Biochemist: The starting design is an antibody Fv against a bacterial cold-shock domain (CSD) protein.

Target: MAEERILGVVKWFDNSKGFGFIQRPGEDDVFVHYRAIRGDGYRTLKDGQTVDFQIIEGPKGFSAEDVGVIDAPIAPPQLMEANYPN

Starting design: VH: DVQLVESGGGLVQPGGSRKLSCAASGFIINRHSSHWVRQAPEKGLEWVAYISTRQYDIYYADTVKGRFTISRDNPKNTLFLQMTSLRSEDTAMYYCARSYRRANNPAYILKVWGAGTTVTVSS VL: DIQLTQSPASLAVSLGQRVTISCRASESLEFFTFQLLQWYQQKPGQPPKLLIYAASKLESGVPARFSGSGSGTDFSLNIHPVEEDDIAMYFCQQPDEFPYTFGGGTKLEIK

Predicted complex (target, then binder):
Amino acid sequence: MAEERILGVVKWFDNSKGFGFIQRPGEDDVFVHYRAIRGDGYRTLKDGQTVDFQIIEGPKGFSAEDVGVIDAPIAPPQLMEANYPN
Amino acid sequence: DVQLVESGGGLVQPGGSRKLSCAASGFIINRHSSHWVRQAPEKGLEWVAYISTRQYDIYYADTVKGRFTISRDNPKNTLFLQMTSLRSEDTAMYYCARSYRRANNPAYILKVWGAGTTVTVSS
Amino acid sequence: DIQLTQSPASLAVSLGQRVTISCRASESLEFFTFQLLQWYQQKPGQPPKLLIYAASKLESGVPARFSGSGSGTDFSLNIHPVEEDDIAMYFCQQPDEFPYTFGGGTKLEIK
């Protein structure tokens, strides 16, 4: 089984509580905890950031690991649909 | 129009085998994790088995481990429960269920259930 | 394994009264700010139907006379006012870890 990097958009992340959700088009949201965010310093995300991550599936559902913030690509038609919350 | 339909139940003798099917319609079975849950007559619910979206994670209740096998045929859009070494305690209505996650909730719910199929283990 | 203990096992009430069903977990069901305890209703001859998730959140299409509360290990389902349509079995369930477990059930009847 290959390591798969999934693209998603941060739905919201609560810095004081240290968790949030990443949305994917047509898929269930993915839970993200601050410990899963890649980096050495202050681990945080902002609403609307594009990220890539590894997905873990367990008894609670989907969770993200090894989350990296990536630059927003230019994606005219797809970008509008990716911004819907769910 | 999301639906799960179980089949393959019936009467079987102790020590026997039975394969249950759960046909999915209105969604793609391998895009969701799936469960088998059973209920003995006039009794409570017992979770039996789980299979993840990628078929790498499979879990069983201790009461069935080593005797039951959950599997999925993705081209047929169907979930299975292969039961062997059946005992009278396995007599139950067997439901398949699909996991679903509500918005802003970190845990799965079992939202979509089939109507069930009955397995009766009787000597 | 997380054991869920429901009480009472059965009860009969008059229409319009309040029902409270208790569910106790052998371990805390707290996950961050969430309480991972769910309630299902099962009418005779039907599969279970979700009523409440995250201890207190009402599932879509479920009447507002159902409510859930609790935290940690102690949870309750409340039904007020009780209607004839509420004759059913009620189960709590935890989705926190495998094996998923259900409470033993509570049978609600109208007297």
């Amino acid at each position: 089984m290959a390591e798969e990097r999934i693209l998603g958009v941060v739905k919201w992340f609560d810095n004081s509580k240290g968790f949030g959700f990443i949305q994917r088009p047509g898929e269930d949201d993915v839970f993200v905890h601050y410990r899963a965010i890649r980096g050495d310093g202050y681990r945080t995300l902002k609403d609307g950031q594009t990220v890539d991550f590894q997905i873990i599936e367990g008894p609670k559902g989907f969770s993200a690991e090894d989350v990296g913030v990536i630059d927003a690509p230019i994606a005219p038609p797809q970008l509008m649909e990716a911004n819907y919350p769910n | 129009d999301v639906q799960l339909v179980e089949s393959g139940g019936g009467l079987v003798q102790p020590g026997g085998s039975r394969k249950l099917s759960c046909a999915a319609s209105g969604f793609i079975i391998n895009r969701h994790s799936s469960h088998w849950v059973r209920q003995a007559p006039e009794k409570g619910l017992e979770w039996v088995a789980y299979i993840s979206t990628r078929q790498y994670d499979i879990y069983y209740a201790d009461t069935v481990k080593g005797r039951f096998t959950i599997s999925r045929d993705n081209p047929k859009n169907t979930l299975f429960l292969q039961m062997t070494s059946l005992r009278s305690e396995d007599t139950a209505m067997y439901y398949c269920a699909r996991s679903y996650r509500r918005a802003n909730n970190p845990a799965y719910i079992l939202k979509v259930w089939g109507a069930g199929t009955t397995v009766t283990v009787s000597s | 394994d997380i054991q869920l203990t429901q009480s009472p096992a059965s009860l009969a009430v008059s229409l319009g009264q309040r029902v409270t069903i208790s569910c106790r977990a052998s371990e805390s069901l707290e996950f961050f700010t969430f309480q991972l305890l769910q309630w299902y209703q099962q009418k005779p001859g039907q599969p279970p139907k979700l009523l409440i998730y995250a201890a207190s959140k009402l599932e879509s299409g479920v009447p507002a006379r159902f409510s859930g509360s609790g935290s940690g290990t102690d949870f309750s389902l409340n039904i007020h006012p009780v209607e004839e349509d509420d004759i059913a079995m009620y189960f709590c369930q935890q989705p926190d870890e495998f094996p998923y477990t259900f409470g033993g059930g509570t049978k609600l009847e109208i007297k």

How does it sit?

Structural biologist: All structures and outcomes here are computed predictions, not experimental measurements. Numbering is sequential along each chain; H: and L: mark the antibody's heavy and light chains, and unprefixed residues are the target's.

CDR-L1 covers an aromatic patch of Phe19, Phe21 and Phe31. CDR-L3 and CDR-H3 flank the loop carrying Lys60, while CDR-H2 holds Glu57.

Biochemist: Round one is L:T33M + L:D96Y. What happens?

Structural biologist: L:Thr33 touches Lys17 and Phe19; L:Asp96 makes a salt bridge and backbone hydrogen bond with Lys60. The pair is predicted to be deleterious, and no reliable pose emerges. Losing the charge pairing may contribute.

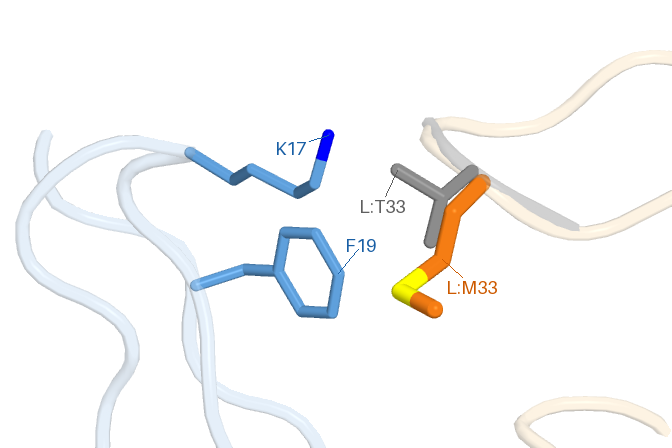
L:T33M beside Lys17 and Phe19, with the old side chain gray, the new orange and target residues blue. Each close-up shows one of several predicted models, with close polar atoms joined by dashes; a bond that most other predictions lack is treated as absent in the text.

Biochemist: Back at the start, what about L:L36P?

Structural biologist: L:Leu36 rests against Lys60. The variant is less likely to bind, by the model. Its placement is uncertain, but proline could distort the backbone.

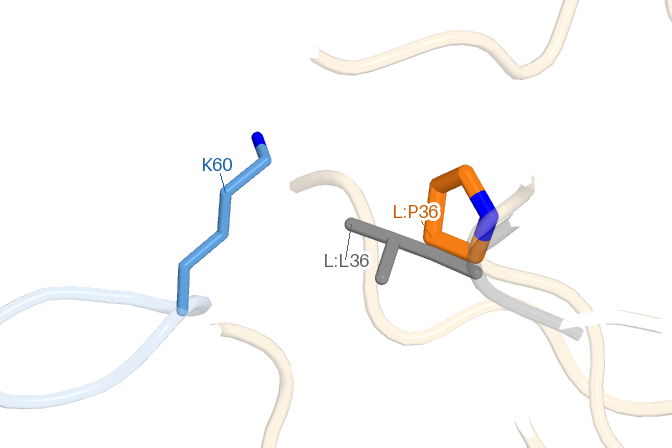
L:L36P beside Lys60.

Biochemist: And H:D57S + L:F98Y?

Structural biologist: H:Asp57 grazes the target's Glu57, and L:Phe98 lies against Gly58 and Pro59. A weaker binder is expected. Without a dependable pose, the cause stays unclear.

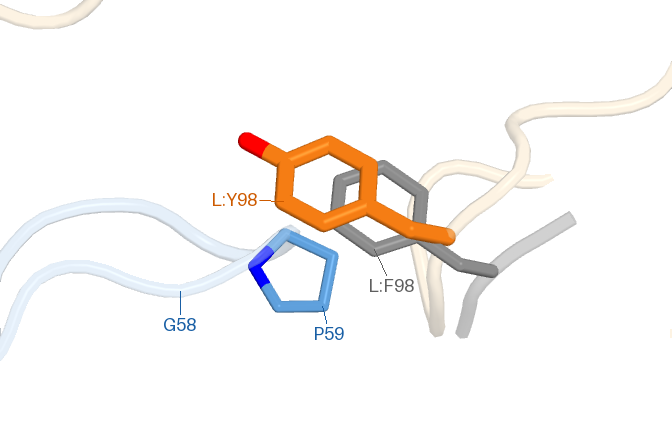
L:F98Y beside Gly58 and Pro59.

Biochemist: H:S52P + L:Y100D?

Structural biologist: H:Ser52 touches Glu57; L:Tyr100 contacts Pro59 and hydrogen-bonds to its backbone. These substitutions are predicted to be deleterious. The geometry is unresolved, though aspartate cannot replace tyrosine's ring or donor hydroxyl, and proline might strain CDR-H2.

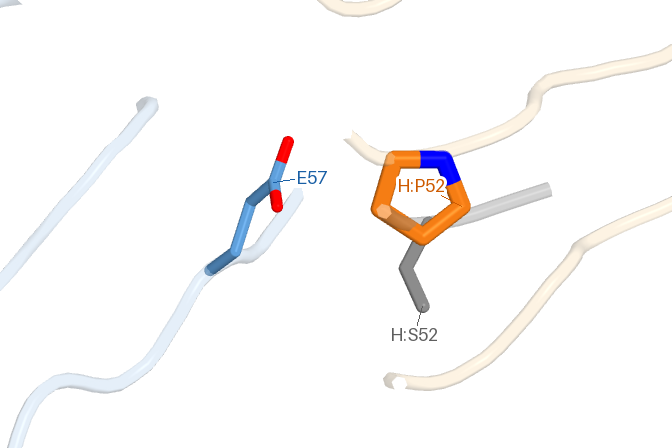
H:S52P beside Glu57.

Biochemist: What does L:F31Q do?

Structural biologist: L:Phe31 nestles against the target's Phe31 and Lys60. By the model, this design is far less likely to bind. No trustworthy pose results, but polar glutamine probably substitutes poorly for aromatic packing.

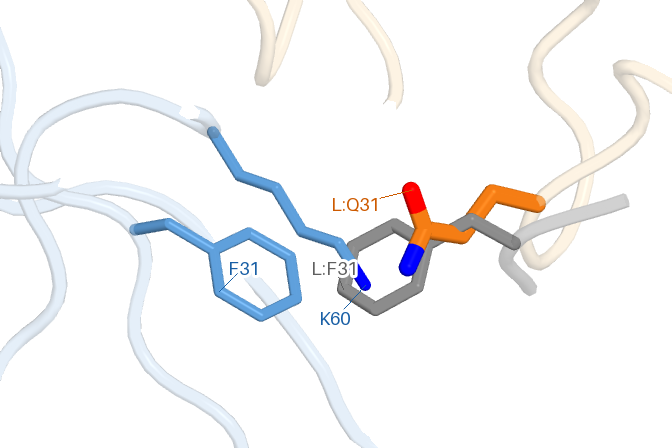
L:F31Q beside the target's Phe31 and Lys60.

Biochemist: And L:F34Y + L:D96K?

Structural biologist: L:Phe34 meets Phe19 and Phe21, while L:Asp96 pairs with Lys60. A much weaker binder is expected. Its contacts are uncertain; lysine could repel Lys60, and the added hydroxyl might be awkward to bury.

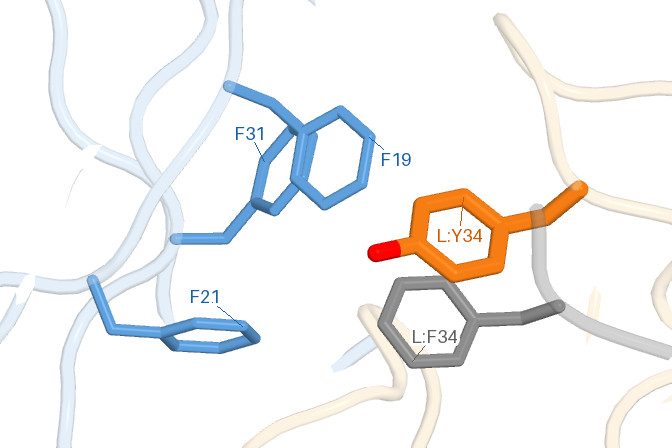
L:F34Y beside Phe19, Phe21 and Phe31.

Biochemist: Round seven is H:P106A + H:Y108L. How does it fare?

Structural biologist: H:Pro106 contacts Phe21 and Phe31; H:Tyr108 lies along Lys60, Gly61 and Phe62, sharing a backbone hydrogen bond with Lys60. The pair is predicted to be beneficial and becomes the running best. Alanine only brushes Phe21 and Lys60, leucine keeps Lys60 and Gly61, and H:Arg101 gains Phe21. Smaller side chains may let the loop resettle.

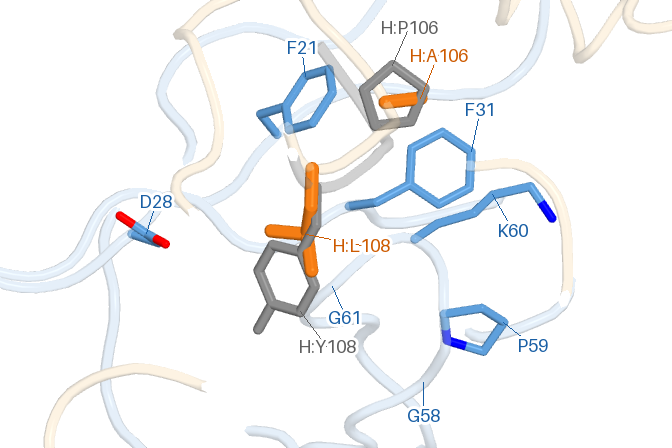
H:P106A + H:Y108L near Phe21, Phe31, Lys60 and Gly61.

Biochemist: From there, H:S33G + L:F98L?

Structural biologist: H:Ser33 skims Glu57, and L:Phe98 spans Gly58 and Pro59. The model makes this variant less likely to bind. Glycine has no stable contact, leucine retains only Pro59, and H:Arg101 rearranges its bonds. Reduced coverage of the target loop may matter.

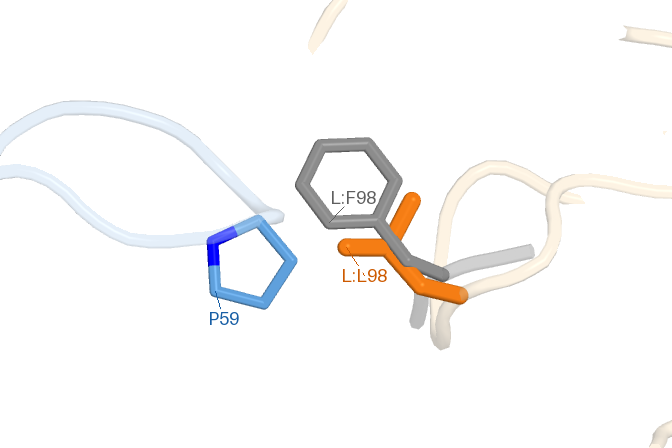
L:F98L beside Pro59, with the old binder superposed on the new pose.

Biochemist: What about L:F98W?

Structural biologist: It replaces the same ring over Gly58 and Pro59 and is predicted to be neutral, so phenylalanine stays. Tryptophan keeps both contacts, its extra bulk apparently adding little.

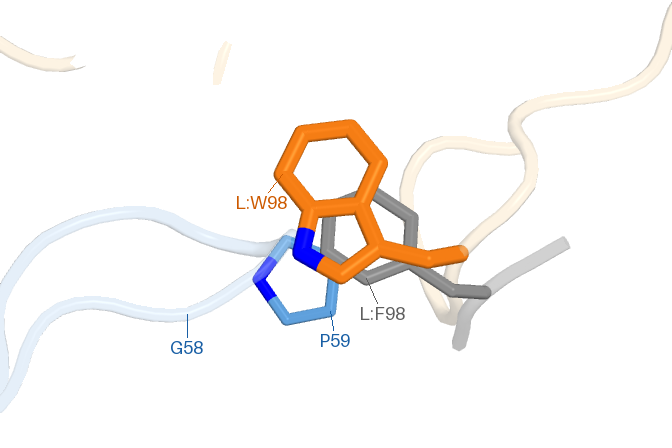
L:F98W beside Gly58 and Pro59.

Biochemist: And H:R101T?

Structural biologist: H:Arg101 touches Phe21, Asp28 and Gly61 and hydrogen-bonds to the backbones of Asp29, Lys60 and Phe62. A stronger binder is expected, and threonine carries forward. It makes just a backbone hydrogen bond to Asp28, but H:Ala107 gains one with Lys60, and H:Leu108 trades Lys60 for Pro59. Removing arginine's bulk perhaps helps the backbones pair.

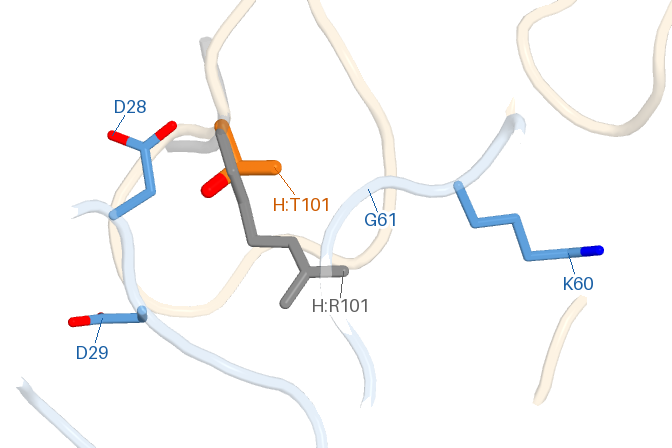
H:R101T near Asp28, Asp29, Lys60 and Gly61, with the old binder superposed on the new pose.

Biochemist: H:S52I + H:L108N?

Structural biologist: H:Ser52 meets Glu57; H:Leu108 covers Pro59 and Gly61. This round is predicted to be strongly deleterious. Isoleucine still touches Glu57, which gains hydrogen bonds from H:Ser33 and H:Tyr50, but asparagine merely grazes the loop and H:Asn104 loses Trp12. CDR-H3 may be less well seated.

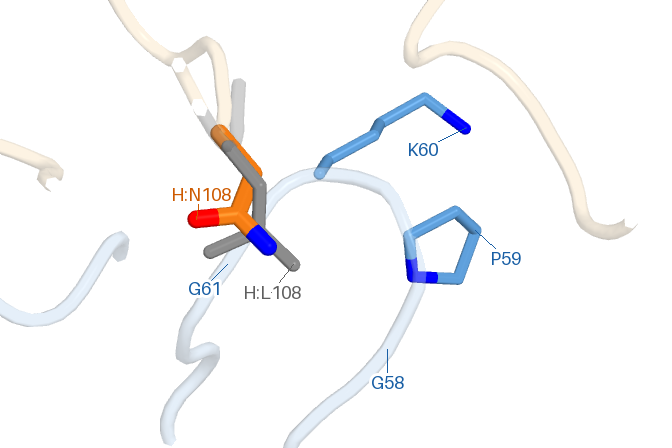
H:L108N beside Gly58 through Gly61.

Biochemist: How about H:T101N + L:F98W?

Structural biologist: H:Thr101 bonds through its backbone to Asp28; L:Phe98 covers Gly58 and Pro59. The result is more likely to bind, by the model, and becomes the running best. Those contacts persist, and asparagine adds packing against Asp28 and hydrogen bonds to the Lys60 and Phe62 backbones, although CDR-H3 loses packing on Trp12 and Pro59. Tryptophan's earlier neutrality hints that asparagine is responsible, but the background has changed.

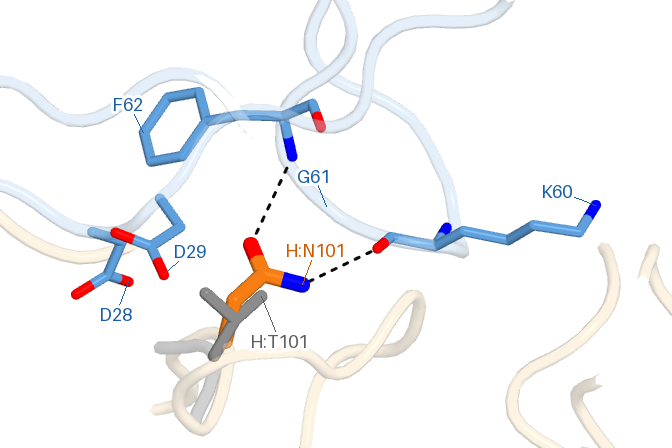
H:T101N near Asp28, Lys60 and Phe62.

Biochemist: Next, H:R102Q + L:D96K?

Structural biologist: H:Arg102 has no lasting target contact, whereas L:Asp96 still pairs with Lys60. This is expected to be a far weaker binder. No pose is reliable, but charge repulsion would fit both rounds containing L:D96K.

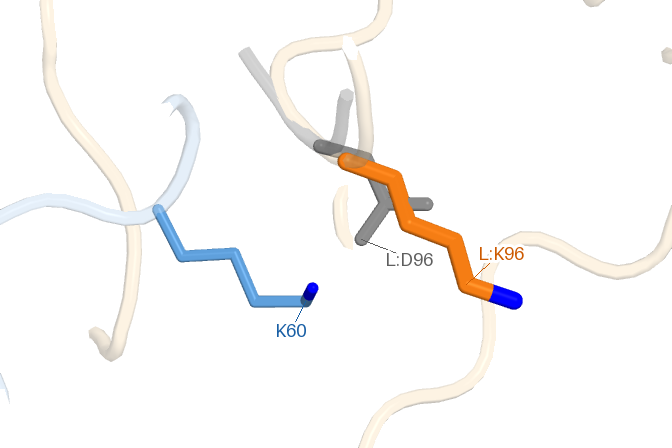
L:D96K beside Lys60.

Biochemist: And H:S52A + H:L108Y?

Structural biologist: H:Ser52 touches Glu57, and H:Leu108 touches Gly61. The combination is predicted to be deleterious. Alanine keeps Glu57, and tyrosine contacts Lys60 and Gly61 with a backbone bond to Lys60. However, H:Asn101 loses its bonds to Lys60 and Phe62, possibly crowded by the ring.

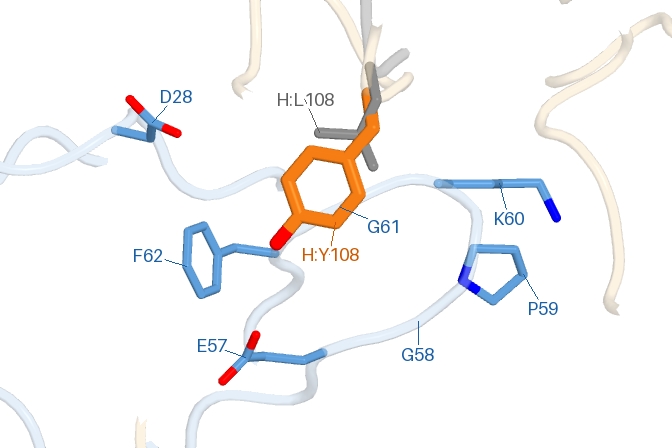
H:L108Y near Asp28 and Glu57 through Phe62.

Biochemist: What of H:N101L + L:F32N?

Structural biologist: H:Asn101 links Asp28, Lys60 and Phe62; L:Phe32 sits against Phe19, Phe31 and His33. By the model, binding is much less likely. Leucine touches Phe21, Asp28 and Asp29 without hydrogen bonding, L:Asn32 keeps only Phe19, and H:Ala107 loses its Lys60 bond. Both polar and aromatic losses could contribute.

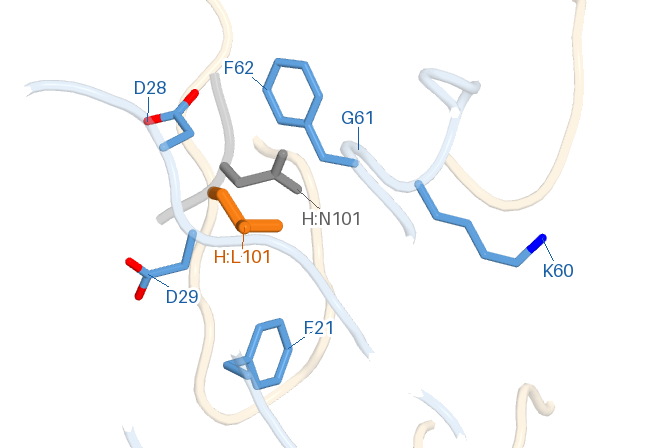
H:N101L near Phe21, Asp28, Asp29 and Lys60.

Biochemist: And H:A103P + H:N105M?

Structural biologist: H:Ala103 lightly touches Lys11 and Asp29, and H:Asn105 brushes Phe21. The pair is predicted to be beneficial and is kept. Their contacts stay marginal, but H:Asn104 regains Trp12 packing and adds a backbone bond to Asp29, while H:Arg54 reaches Ile55. The effect may be indirect, through loop shape.

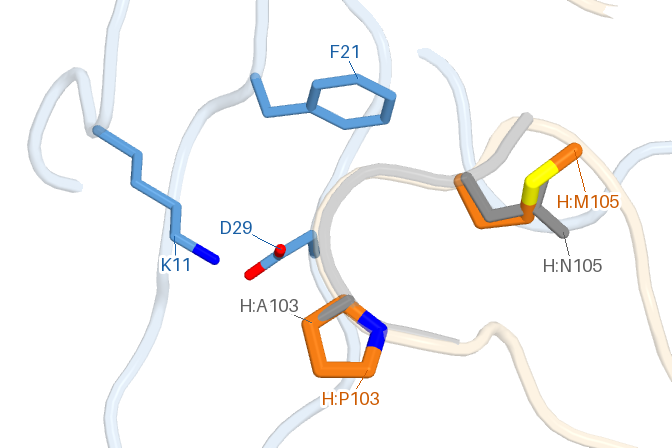
H:A103P + H:N105M near Lys11, Phe21 and Asp29.

Biochemist: Which design is best overall?

Structural biologist: That one, which is expected to be a far stronger binder than the start, with a confidently modelled interface. It carries H:R101N + H:A103P + H:N105M + H:P106A + H:Y108L + L:F98W.

Final design: VH: DVQLVESGGGLVQPGGSRKLSCAASGFIINRHSSHWVRQAPEKGLEWVAYISTRQYDIYYADTVKGRFTISRDNPKNTLFLQMTSLRSEDTAMYYCARSYNRPNMAALILKVWGAGTTVTVSS VL: DIQLTQSPASLAVSLGQRVTISCRASESLEFFTFQLLQWYQQKPGQPPKLLIYAASKLESGVPARFSGSGSGTDFSLNIHPVEEDDIAMYFCQQPDEWPYTFGGGTKLEIK

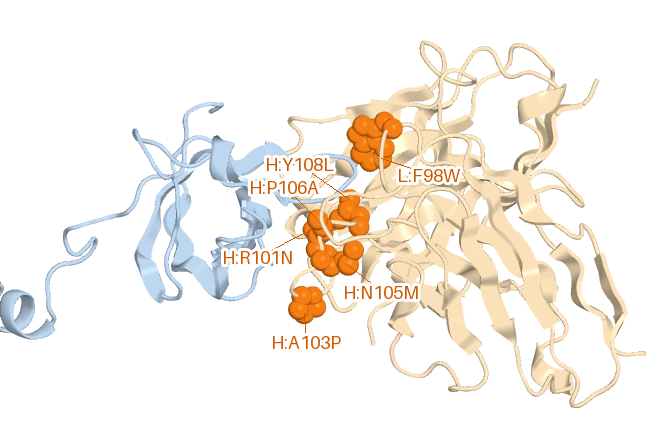
The final complex, with the target pale blue, the binder pale orange and changed side chains as orange spheres.

Biochemist: So what does this target want?

Structural biologist: The predictions favor keeping L:Phe31, L:Phe32 and L:Phe34 on the aromatic patch, though only L:Phe31 is tested alone. Around the Lys60 loop, they favor acidic L:Asp96, aliphatic L:Leu36 and H:Leu108, and rings such as L:Tyr100 and L:Phe98 or L:Trp98. Compact, polar H:Asn101 suits the target's exposed backbone, while H:Asn104 engages Trp12 and small H:Ser52 and H:Thr53 meet Glu57.

They disfavor polar replacements on the aromatic patch, positive charge facing Lys60 and proline in place of L:Leu36. Paired substitutions also caution against trading away H:Asn101's hydrogen bonds for more packing.